The starting design is a minibinder of 88 residues, modelled against the helices of a PRD domain-containing protein from Lentibacillus sp. JNUCC-1, possibly a single domain of it. It holds on with its strands and with loops rich in proline. Every structure and binding outcome here comes from computation, and none has been measured.

The target: MNMEDYRKRLDILIEQSVITKTAYDVAFSAFDELTKILGKSDITQAEMLFTHLPMALTRTNSGEEVEKPNDAIMEEVRASEHFDTAQAQVDFVERKWGKDSLMANDNIYICITQR

The starting binder: QYEYYPLGPLPAPPGPLFPPRPKDLDGRPLPTDVEPPREVREEYARRGYRYVGTAVAPAPLDPRPYVVFFRFENERGEPYEWMAVVRR

Structure prediction before any mutation:
């Protein structure tokens, strides 16, 4: 999936009122940042993350409760060789979102480390 | 009658990334009996994937559309999902 493929997905989600404009913009910027971190224009492992990320960001504002990942999954995340990349994406998204994005952070950690 | 806006396949299901939310913004249950298009189901059957069910999530801004995840599994129990936005 490249930037153009991703824009088409985001366009569907926003047109159908599944995500907000803010979530659209943050998610698109996060994809662009990951292409720079990885040095790739086509990111296969991004499809799961970047499909769910804008939905998770949009839900963060609704006050919905989100099921936490189990402890075993999070241990694998922290031990992953990709953890630093996942952390960089979490930091980027939090900076762009402008507030705590707790619901989205677990998505980022899991999707980047659980290839 | 439903309108499908396919977003393409996911190579693996997310873990607990997105818990099922079977109710819309009005508190009404979302349909879970939506099946994948016949062509998608047949294509994935040829690849060794059987359809095992549909998960749904609400759209947080409008009660009419919702997100569906058509879940497939191969003989090894390895999952594969096809995601769509469905509009009621």
């Amino acid at each position: 999936m490249n930037m153009e493929d991703y824009r088409k997905r985001l366009d569907i989600l926003i047109e159908q009122s599944v995500i907000t404009k803010t979530a659209y913009d943050v998610a698109f910027s996060a994809f662009d940042e990951l292409t720079k971190i990885l040095g790739k224009s086509d990111i296969t492992q991004a499809e799961m993350l970047f499909t769910h990320l804008p939905m998770a960001l949009t839900r963060t504002n609704s006050g919905e409760e989100v099921e936490k990942p189990n402890d075993a999954i999070m241990e694998e995340v922290r031990a992953s060789e990709h953890f630093d990349t996942a952390q960089a994406q979490v930091d980027f998204v939090e900076r762009k979102w402008g507030k705590d994005s707790l619901m989205a952070n677990d998505n980022i950690y899991i999707c980047i480390t659980q290839r | 009658q439903y309108e499908y806006y396919p977003l393409g396949p996911l190579p693996a299901p997310p873990g607990p990334l997105f818990p099922p939310r079977p109710k819309d913004l009005d508190g009404r249950p979302l349909p879970t009996d939506v099946e994948p298009p016949r062509e998608v189901r047949e294509e994935y059957a040829r690849r060794g994937y059987r359809y095992v069910g549909t998960a749904v999530a609400p759209a947080p801004l409008d009660p009419r559309p919702y997100v569906v995840f058509f879940r497939f599994e191969n003989e090894r129990g390895e999952p594969y999902e096809w995601m769509a936005v469905v509009r009621r």

On the binder's first strand, Leu7 rests against target Ile12 and Leu13, and Leu10 against target Met48 and Thr51. The following loop brings Leu17 to target Met48 and Ile110, while another lays Ala59, Pro60 and Leu61 around target Val18. At each step, edits are made to the baseline, the best binder so far, and judged against it.

We begin with Leu17Ile/Phe18Tyr/Val85Lys, which is predicted to loosen binding greatly. The variant has no reliable pose, so we can only reason from the old contacts. Both loop residues touched the target, and Val85, on the fourth strand, lay against target Gln16 and Val18. A charged lysine may sit poorly beside that valine.

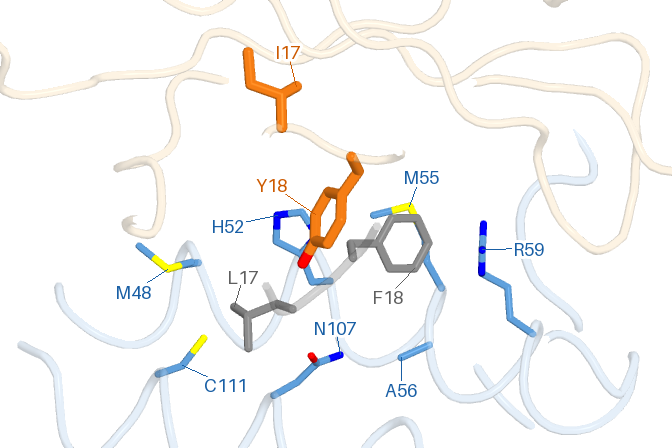
Phe18Tyr and Leu17Ile laid onto the earlier pose near target Met48, His52 and Asn107, with old side chains gray, new ones orange and target residues blue. The close-ups each come from a single predicted structure, whose polar contacts are dashed; the text goes by what most predictions agree on, which may be fewer bonds.

With Pro16Gln/Pro65Ala/Arg87Glu, the modelled hold on the target loosens. Again the placement is uncertain. Arg87 had hydrogen-bonded to target Gln16, while the prolines only grazed the surface. Replacing them may make the backbone more flexible and costlier to order.

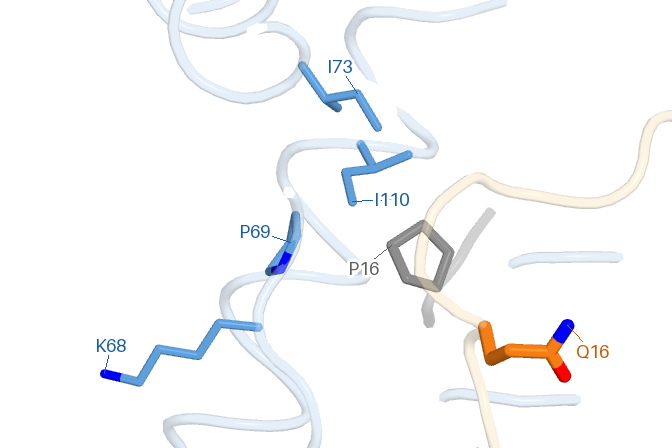
Pro16Gln near target Pro69, Ile73 and Ile110.

Next, Pro6Ser/Pro16Glu/Ala59Glu is predicted to weaken binding sharply. No dependable pose emerges. Of the original residues, only Ala59 was properly packed, against target Val18, and a carboxylate is plausibly a poor substitute for its small methyl group.

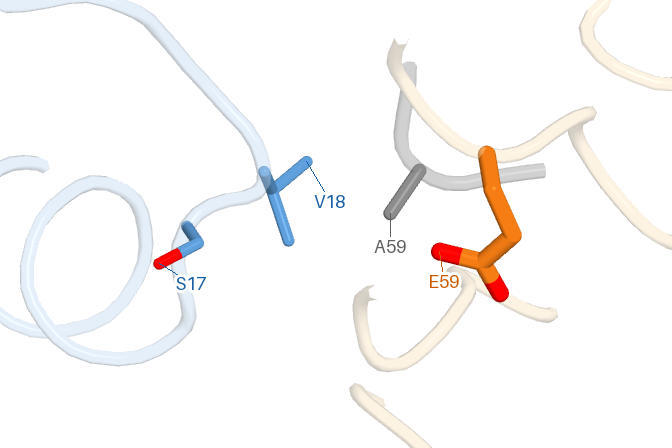
Ala59Glu beside target Ser17 and Val18.

The computed outcome for Ala12Trp/Pro16Phe/Phe69Gln is a wash. In the loop, Phe16 gains contact with target Glu67, Pro69 and Ile110, but Trp12 finds no steady partner. On the third strand, Gln69 gives up the phenylalanine's contact with target His52. Gain and loss may cancel, and the baseline stays.

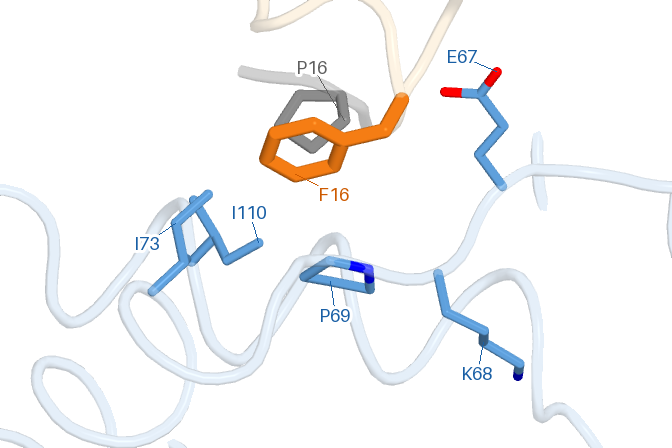
Pro16Phe with target Glu67, Pro69 and Ile110.

For Pro11Arg/Ala12Phe/Arg87His, the predicted verdict is detrimental. Pro11 and Ala12 only brushed target Glu47 and Met48. Arginine might seem a natural partner for that glutamate, but without a trustworthy pose there is no salt bridge to point to, and the contacts leave the loss unexplained.

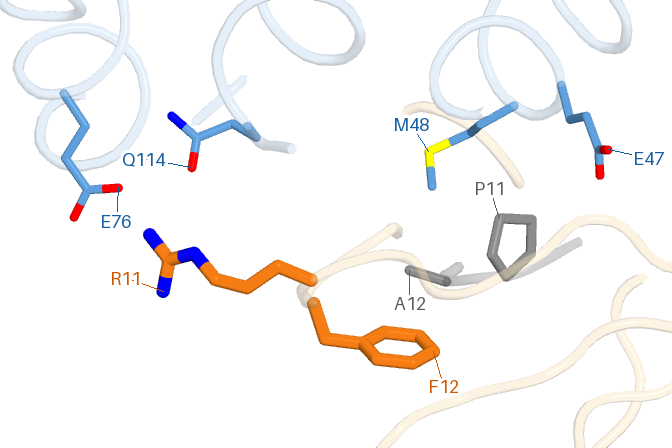
Pro11Arg and Ala12Phe laid onto the earlier pose near target Glu47 and Met48.

Should the binder carry Leu10Tyr/Pro13Glu/Val67Tyr, its affinity is expected to fall steeply. The model cannot place it with confidence. Leu10 sat against target Met48 and Thr51, and Val67 against target Val18 and Met55. Tyrosines may be too bulky for these largely nonpolar sites.

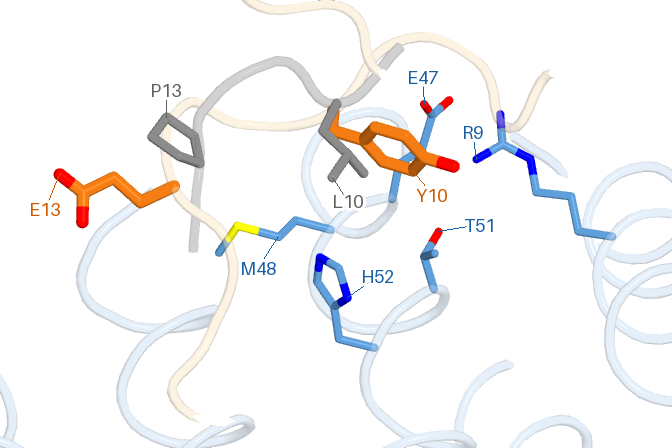
Leu10Tyr and Pro13Glu near target Glu47, Met48 and Thr51.

Built into the baseline, Arg21Tyr/Ala57Glu/Arg87Asn tightens predicted binding. Surprisingly, the edits give up a salt bridge to target Glu64 and a hydrogen bond to target Gln16, and the new side chains make only light contact. But the pose shifts: the backbone of binder Pro9 now hydrogen-bonds to target Arg9, and binder Leu10 reaches target Glu47. The new seating may explain the gain. All three edits carry forward.

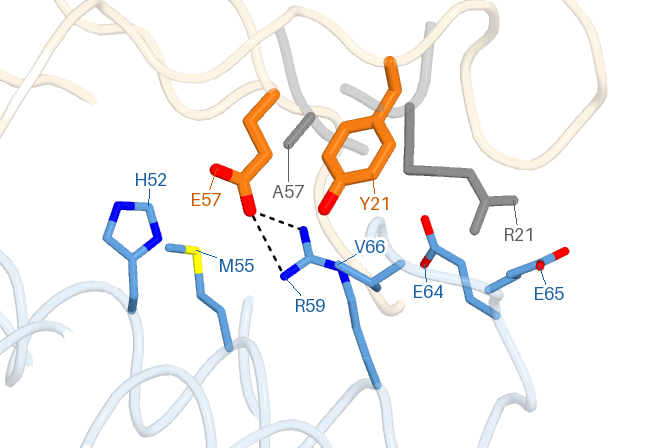
Arg21Tyr and Ala57Glu near target His52, Arg59 and Glu64.

With Gly53Ala/Glu75Asp/Met83Asn, the computed grip slackens. Binder positions 53 and 75 have no steady target contact before or after. Asn83, on the fourth strand, gains a hydrogen bond to target Arg9, while binder Pro9 loses its own. Perhaps that is a poor exchange, or perhaps the other edits disturb the fold.

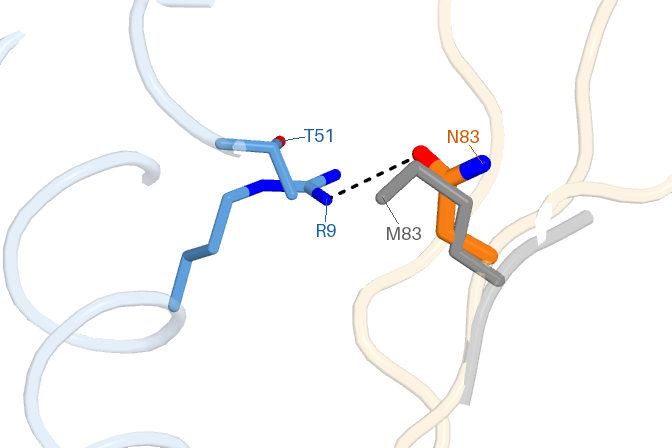
Met83Asn with target Arg9 and Thr51.

Pro65Arg/Glu81Phe/Met83Asn is predicted to strengthen binding. On the third strand, Arg65 lies against target Gln16 and hydrogen-bonds to its backbone, where proline hardly reached. Phe81 meets target Met48, a suitable nonpolar partner, and Asn83 just skims target Thr51. Since Met83Asn also appeared in the previous step, its companions probably make the difference. This becomes the baseline.

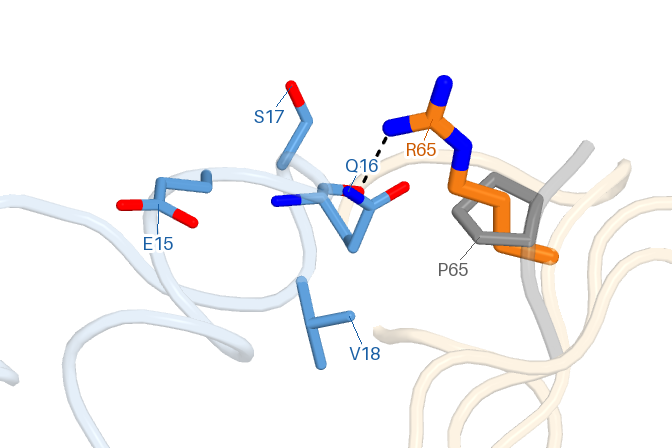
Pro65Arg beside target Gln16, Ser17 and Val18.

For Pro9Asp/Pro20Tyr/Val34Ile, the modelled outcome is a gain. Asp9 keeps the backbone hydrogen bond to target Arg9, and its negative charge may suit that neighbor, though no salt bridge appears. Tyr20 and Ile34 make no steady contact. Elsewhere, binder Tyr21 settles against target Arg59 and binder Glu57 against target His52, so the benefit may be indirect. These edits are kept.

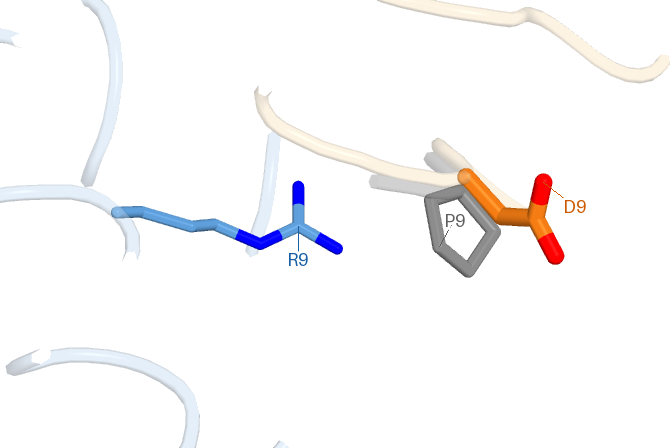
Pro9Asp beside target Arg9.

The computed verdict on Glu57Ser/Leu61Ile/Phe69Trp is unfavorable. On the second strand, the shorter Ser57 loses the glutamate's hydrogen bond to target His52. Ile61 keeps most of the leucine's partners but drops target Thr20. Trp69 reaches nothing that phenylalanine did not, and binder Asp9 loses its backbone bond to target Arg9.

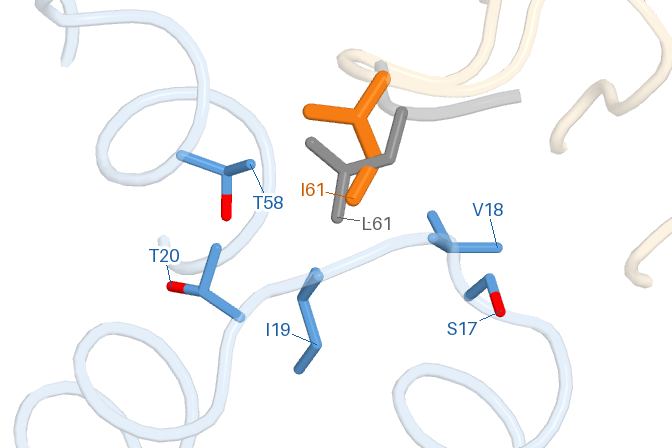
Leu61Ile among target Ser17, Val18, Ile19, Thr20 and Thr58.

Give the binder Leu7Phe/Glu57Ala/Asp62Leu, and its predicted affinity drops a long way. Phe7 reaches target Thr51 but loses target Leu13 and the backbone hydrogen bond to target Arg9, suggesting that the ring displaces the strand. Ala57 lets go of target His52, and Leu62, like the aspartate, only grazes target Ser17.

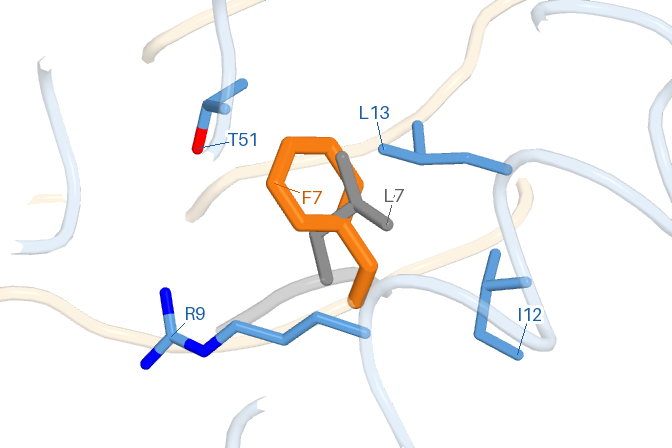
Leu7Phe with target Arg9, Ile12, Leu13 and Thr51.

Introducing Pro11Lys/Phe18Leu/Pro60Leu loosens binding in the model. All three loop positions give something up. Lys11 leaves target Glu47, despite their opposite charges. Phe18 had nestled among target Met48, His52, Asn107 and Cys111, whereas leucine merely brushes target Ile110. Leu60 trades target Val18 and Met55 for target Ser62. The original rings probably fit these surfaces more closely.

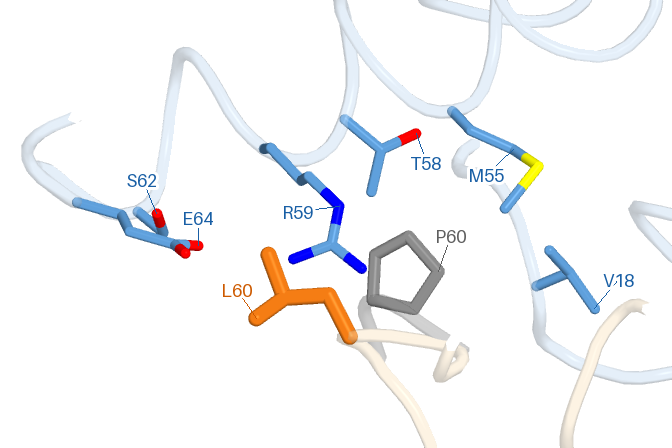
Pro60Leu near target Val18, Met55, Thr58 and Ser62.

With Leu7Asp/Ala59Ile/Phe69His, the predicted hold becomes far looser. There is no credible pose to inspect. Aspartate would put a charge beside target Ile12 and Leu13, isoleucine could crowd target Val18, and histidine would bring a more polar ring to target Met48. Any of these could contribute.

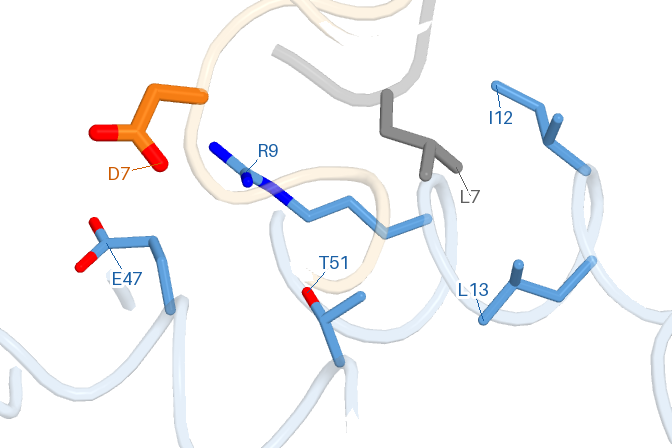
Leu7Asp laid onto the earlier pose near target Arg9, Ile12 and Leu13.

Glu57Asp/Leu61Ser/Asp62Phe is computed to weaken binding greatly. Yet Asp57 keeps a hydrogen bond to target His52 and adds a salt bridge to target Arg59, Ser61 bonds to the backbone of target Ser17 and Val18, and Phe62 rests on target Ser17. What disappears is the broad packing of Leu61, along with binder Phe18's contact with target Met48. The new polar bonds apparently cannot make up for it.

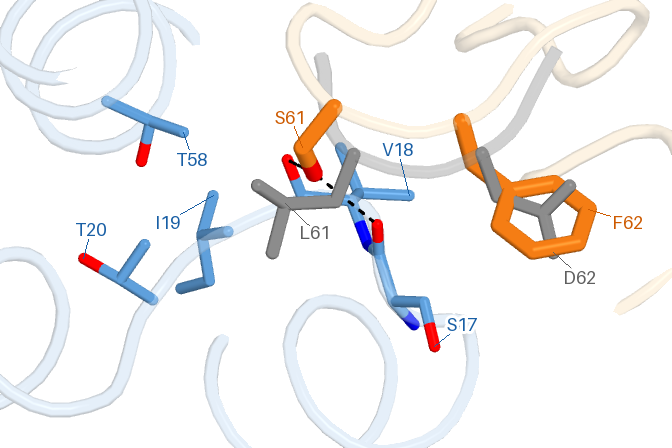
Leu61Ser and Asp62Phe near target Ser17, Val18 and Thr58.

Against the baseline, Ala12Thr/Asp62Thr/Phe69Val is a predicted loss. Thr62 gains a hydrogen bond to the backbone of target Ser17, but Thr12 only skims target Gln45, where alanine packed. The smaller Val69 keeps target Met48 and loses target Thr51 and His52. Binder Phe18 and Glu57 also lose their packing on His52, so in this pose the ring at 69 may support its neighbors.

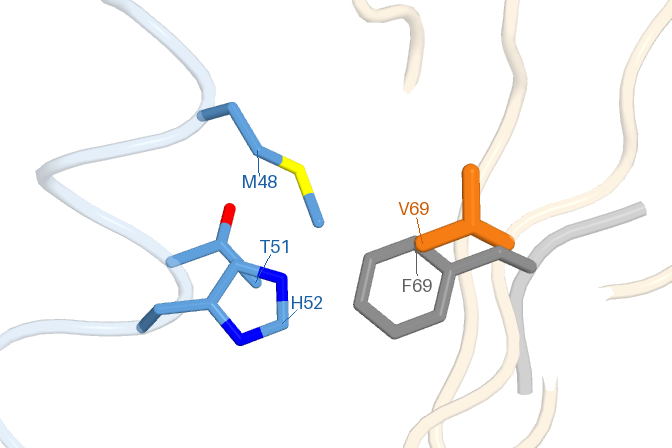
Phe69Val with target Met48, Thr51 and His52.

The model's verdict on Pro6Trp/Gly8Ala/Leu17Glu is strongly detrimental. Glu17 abandons target Ile73 and Ile110, a nonpolar patch that offers little to a charge. Trp6 still only grazes target Ile12. Ala8 gains contact with target Arg9, but neighboring binder Asp9 loses its backbone bond there.

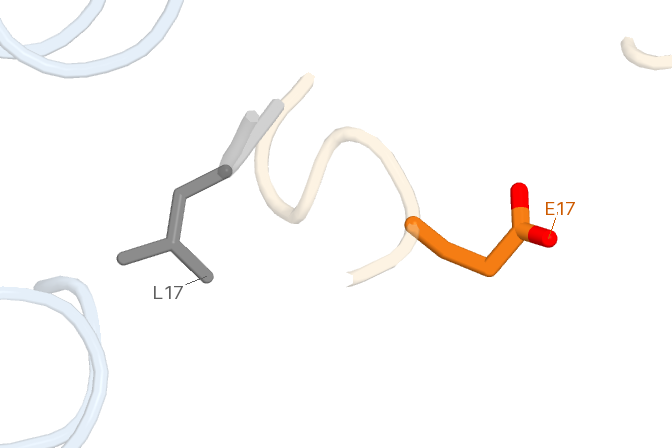
Leu17Glu, with the old binder laid onto the new pose and no target residue close enough to draw.

If the binder carries Leu10Trp/Leu17Tyr/Ala59Arg, its expected affinity falls sharply. Each larger side chain keeps its old partners, and Trp10 adds target Arg9 while Tyr17 adds target Pro69. However, binder Leu7 loses its packing on target Arg9, and binder Asp9 its backbone bond. The bulk may pry the first strand away, and Arg59 brings a charge beside target Val18.

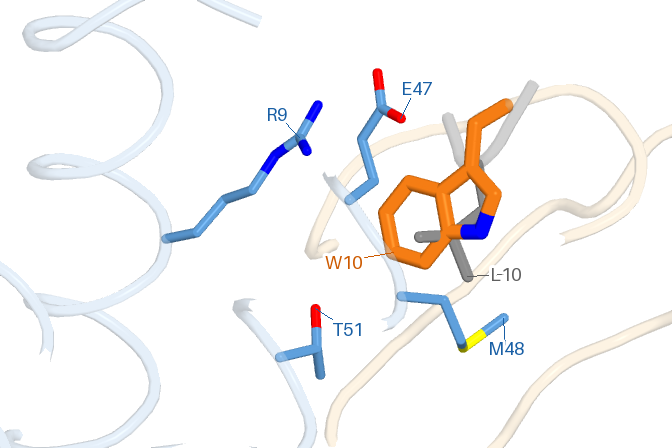
Leu10Trp with target Arg9, Glu47 and Met48.

Made in the baseline, Tyr21His/Asn83Met/Asn87Arg loosens computed binding. His21 loses the tyrosine's packing and hydrogen bond to target Arg59. Two starting residues return, but Met83 makes only glancing contact, and Arg87 does not replace the asparagine's bond to target Gln16. The pose shifts too, a reminder that a side chain's contacts depend on how the whole binder sits.

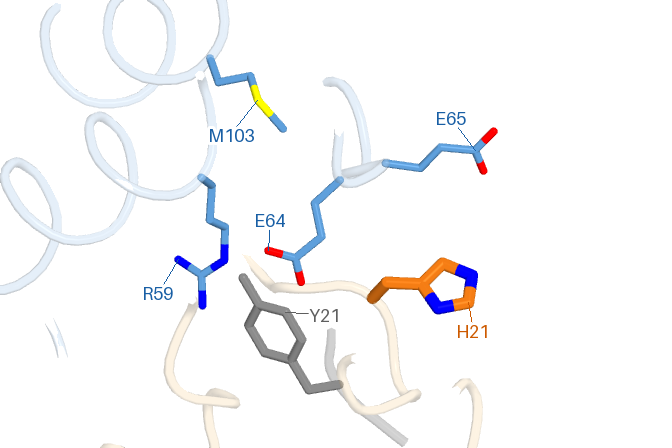
Tyr21His near target Arg59 and Glu64.

The best design overall therefore carries Pro9Asp/Pro20Tyr/Arg21Tyr/Val34Ile/Ala57Glu/Pro65Arg/Glu81Phe/Met83Asn/Arg87Asn. It is predicted to bind far better than the start, with a confidently modelled interface.

Its sequence: QYEYYPLGDLPAPPGPLFPYYPKDLDGRPLPTDIEPPREVREEYARRGYRYVGTAVEPAPLDPRRYVVFFRFENERGEPYFWNAVVNR

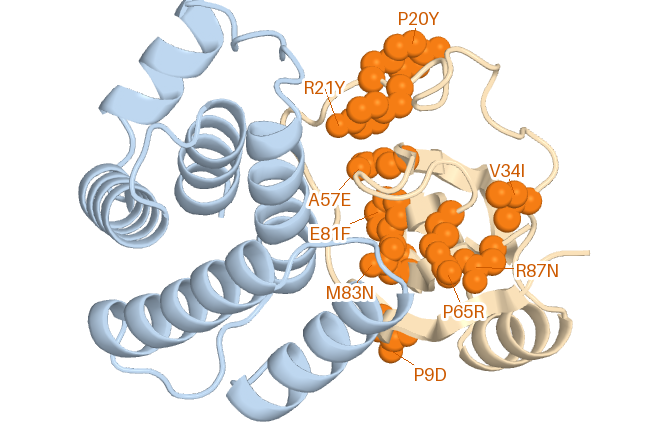
The final complex, with the target pale blue, the binder pale orange and side chains that differ from the start as orange spheres.

So what does this target want? Since the edits always came in groups, we are inferring from patterns. The predictions favor a close nonpolar fit: binder Leu7 against target Ile12 and Leu13, Leu10 against target Met48, and Leu17 against target Ile73 and Ile110. They favor phenylalanines at binder positions 18 and 69, around target Met48 and His52, although Phe69 could be replaced in the starting design without a net loss. Around target Val18, they favor the small Ala59, the rigid Pro60 and the broadly packed Leu61.

The favored polar contacts run from the backbone of binder residues 7 and 9 to target Arg9, from binder Tyr21 to target Arg59, from binder Glu57 to target His52, and from binder Arg65 and Asn87 to target Gln16. The predictions disfavor charges on the nonpolar patches, extra bulk at binder positions 7, 10 and 59, shorter side chains at 57, and new hydrogen bonds bought at the expense of good packing.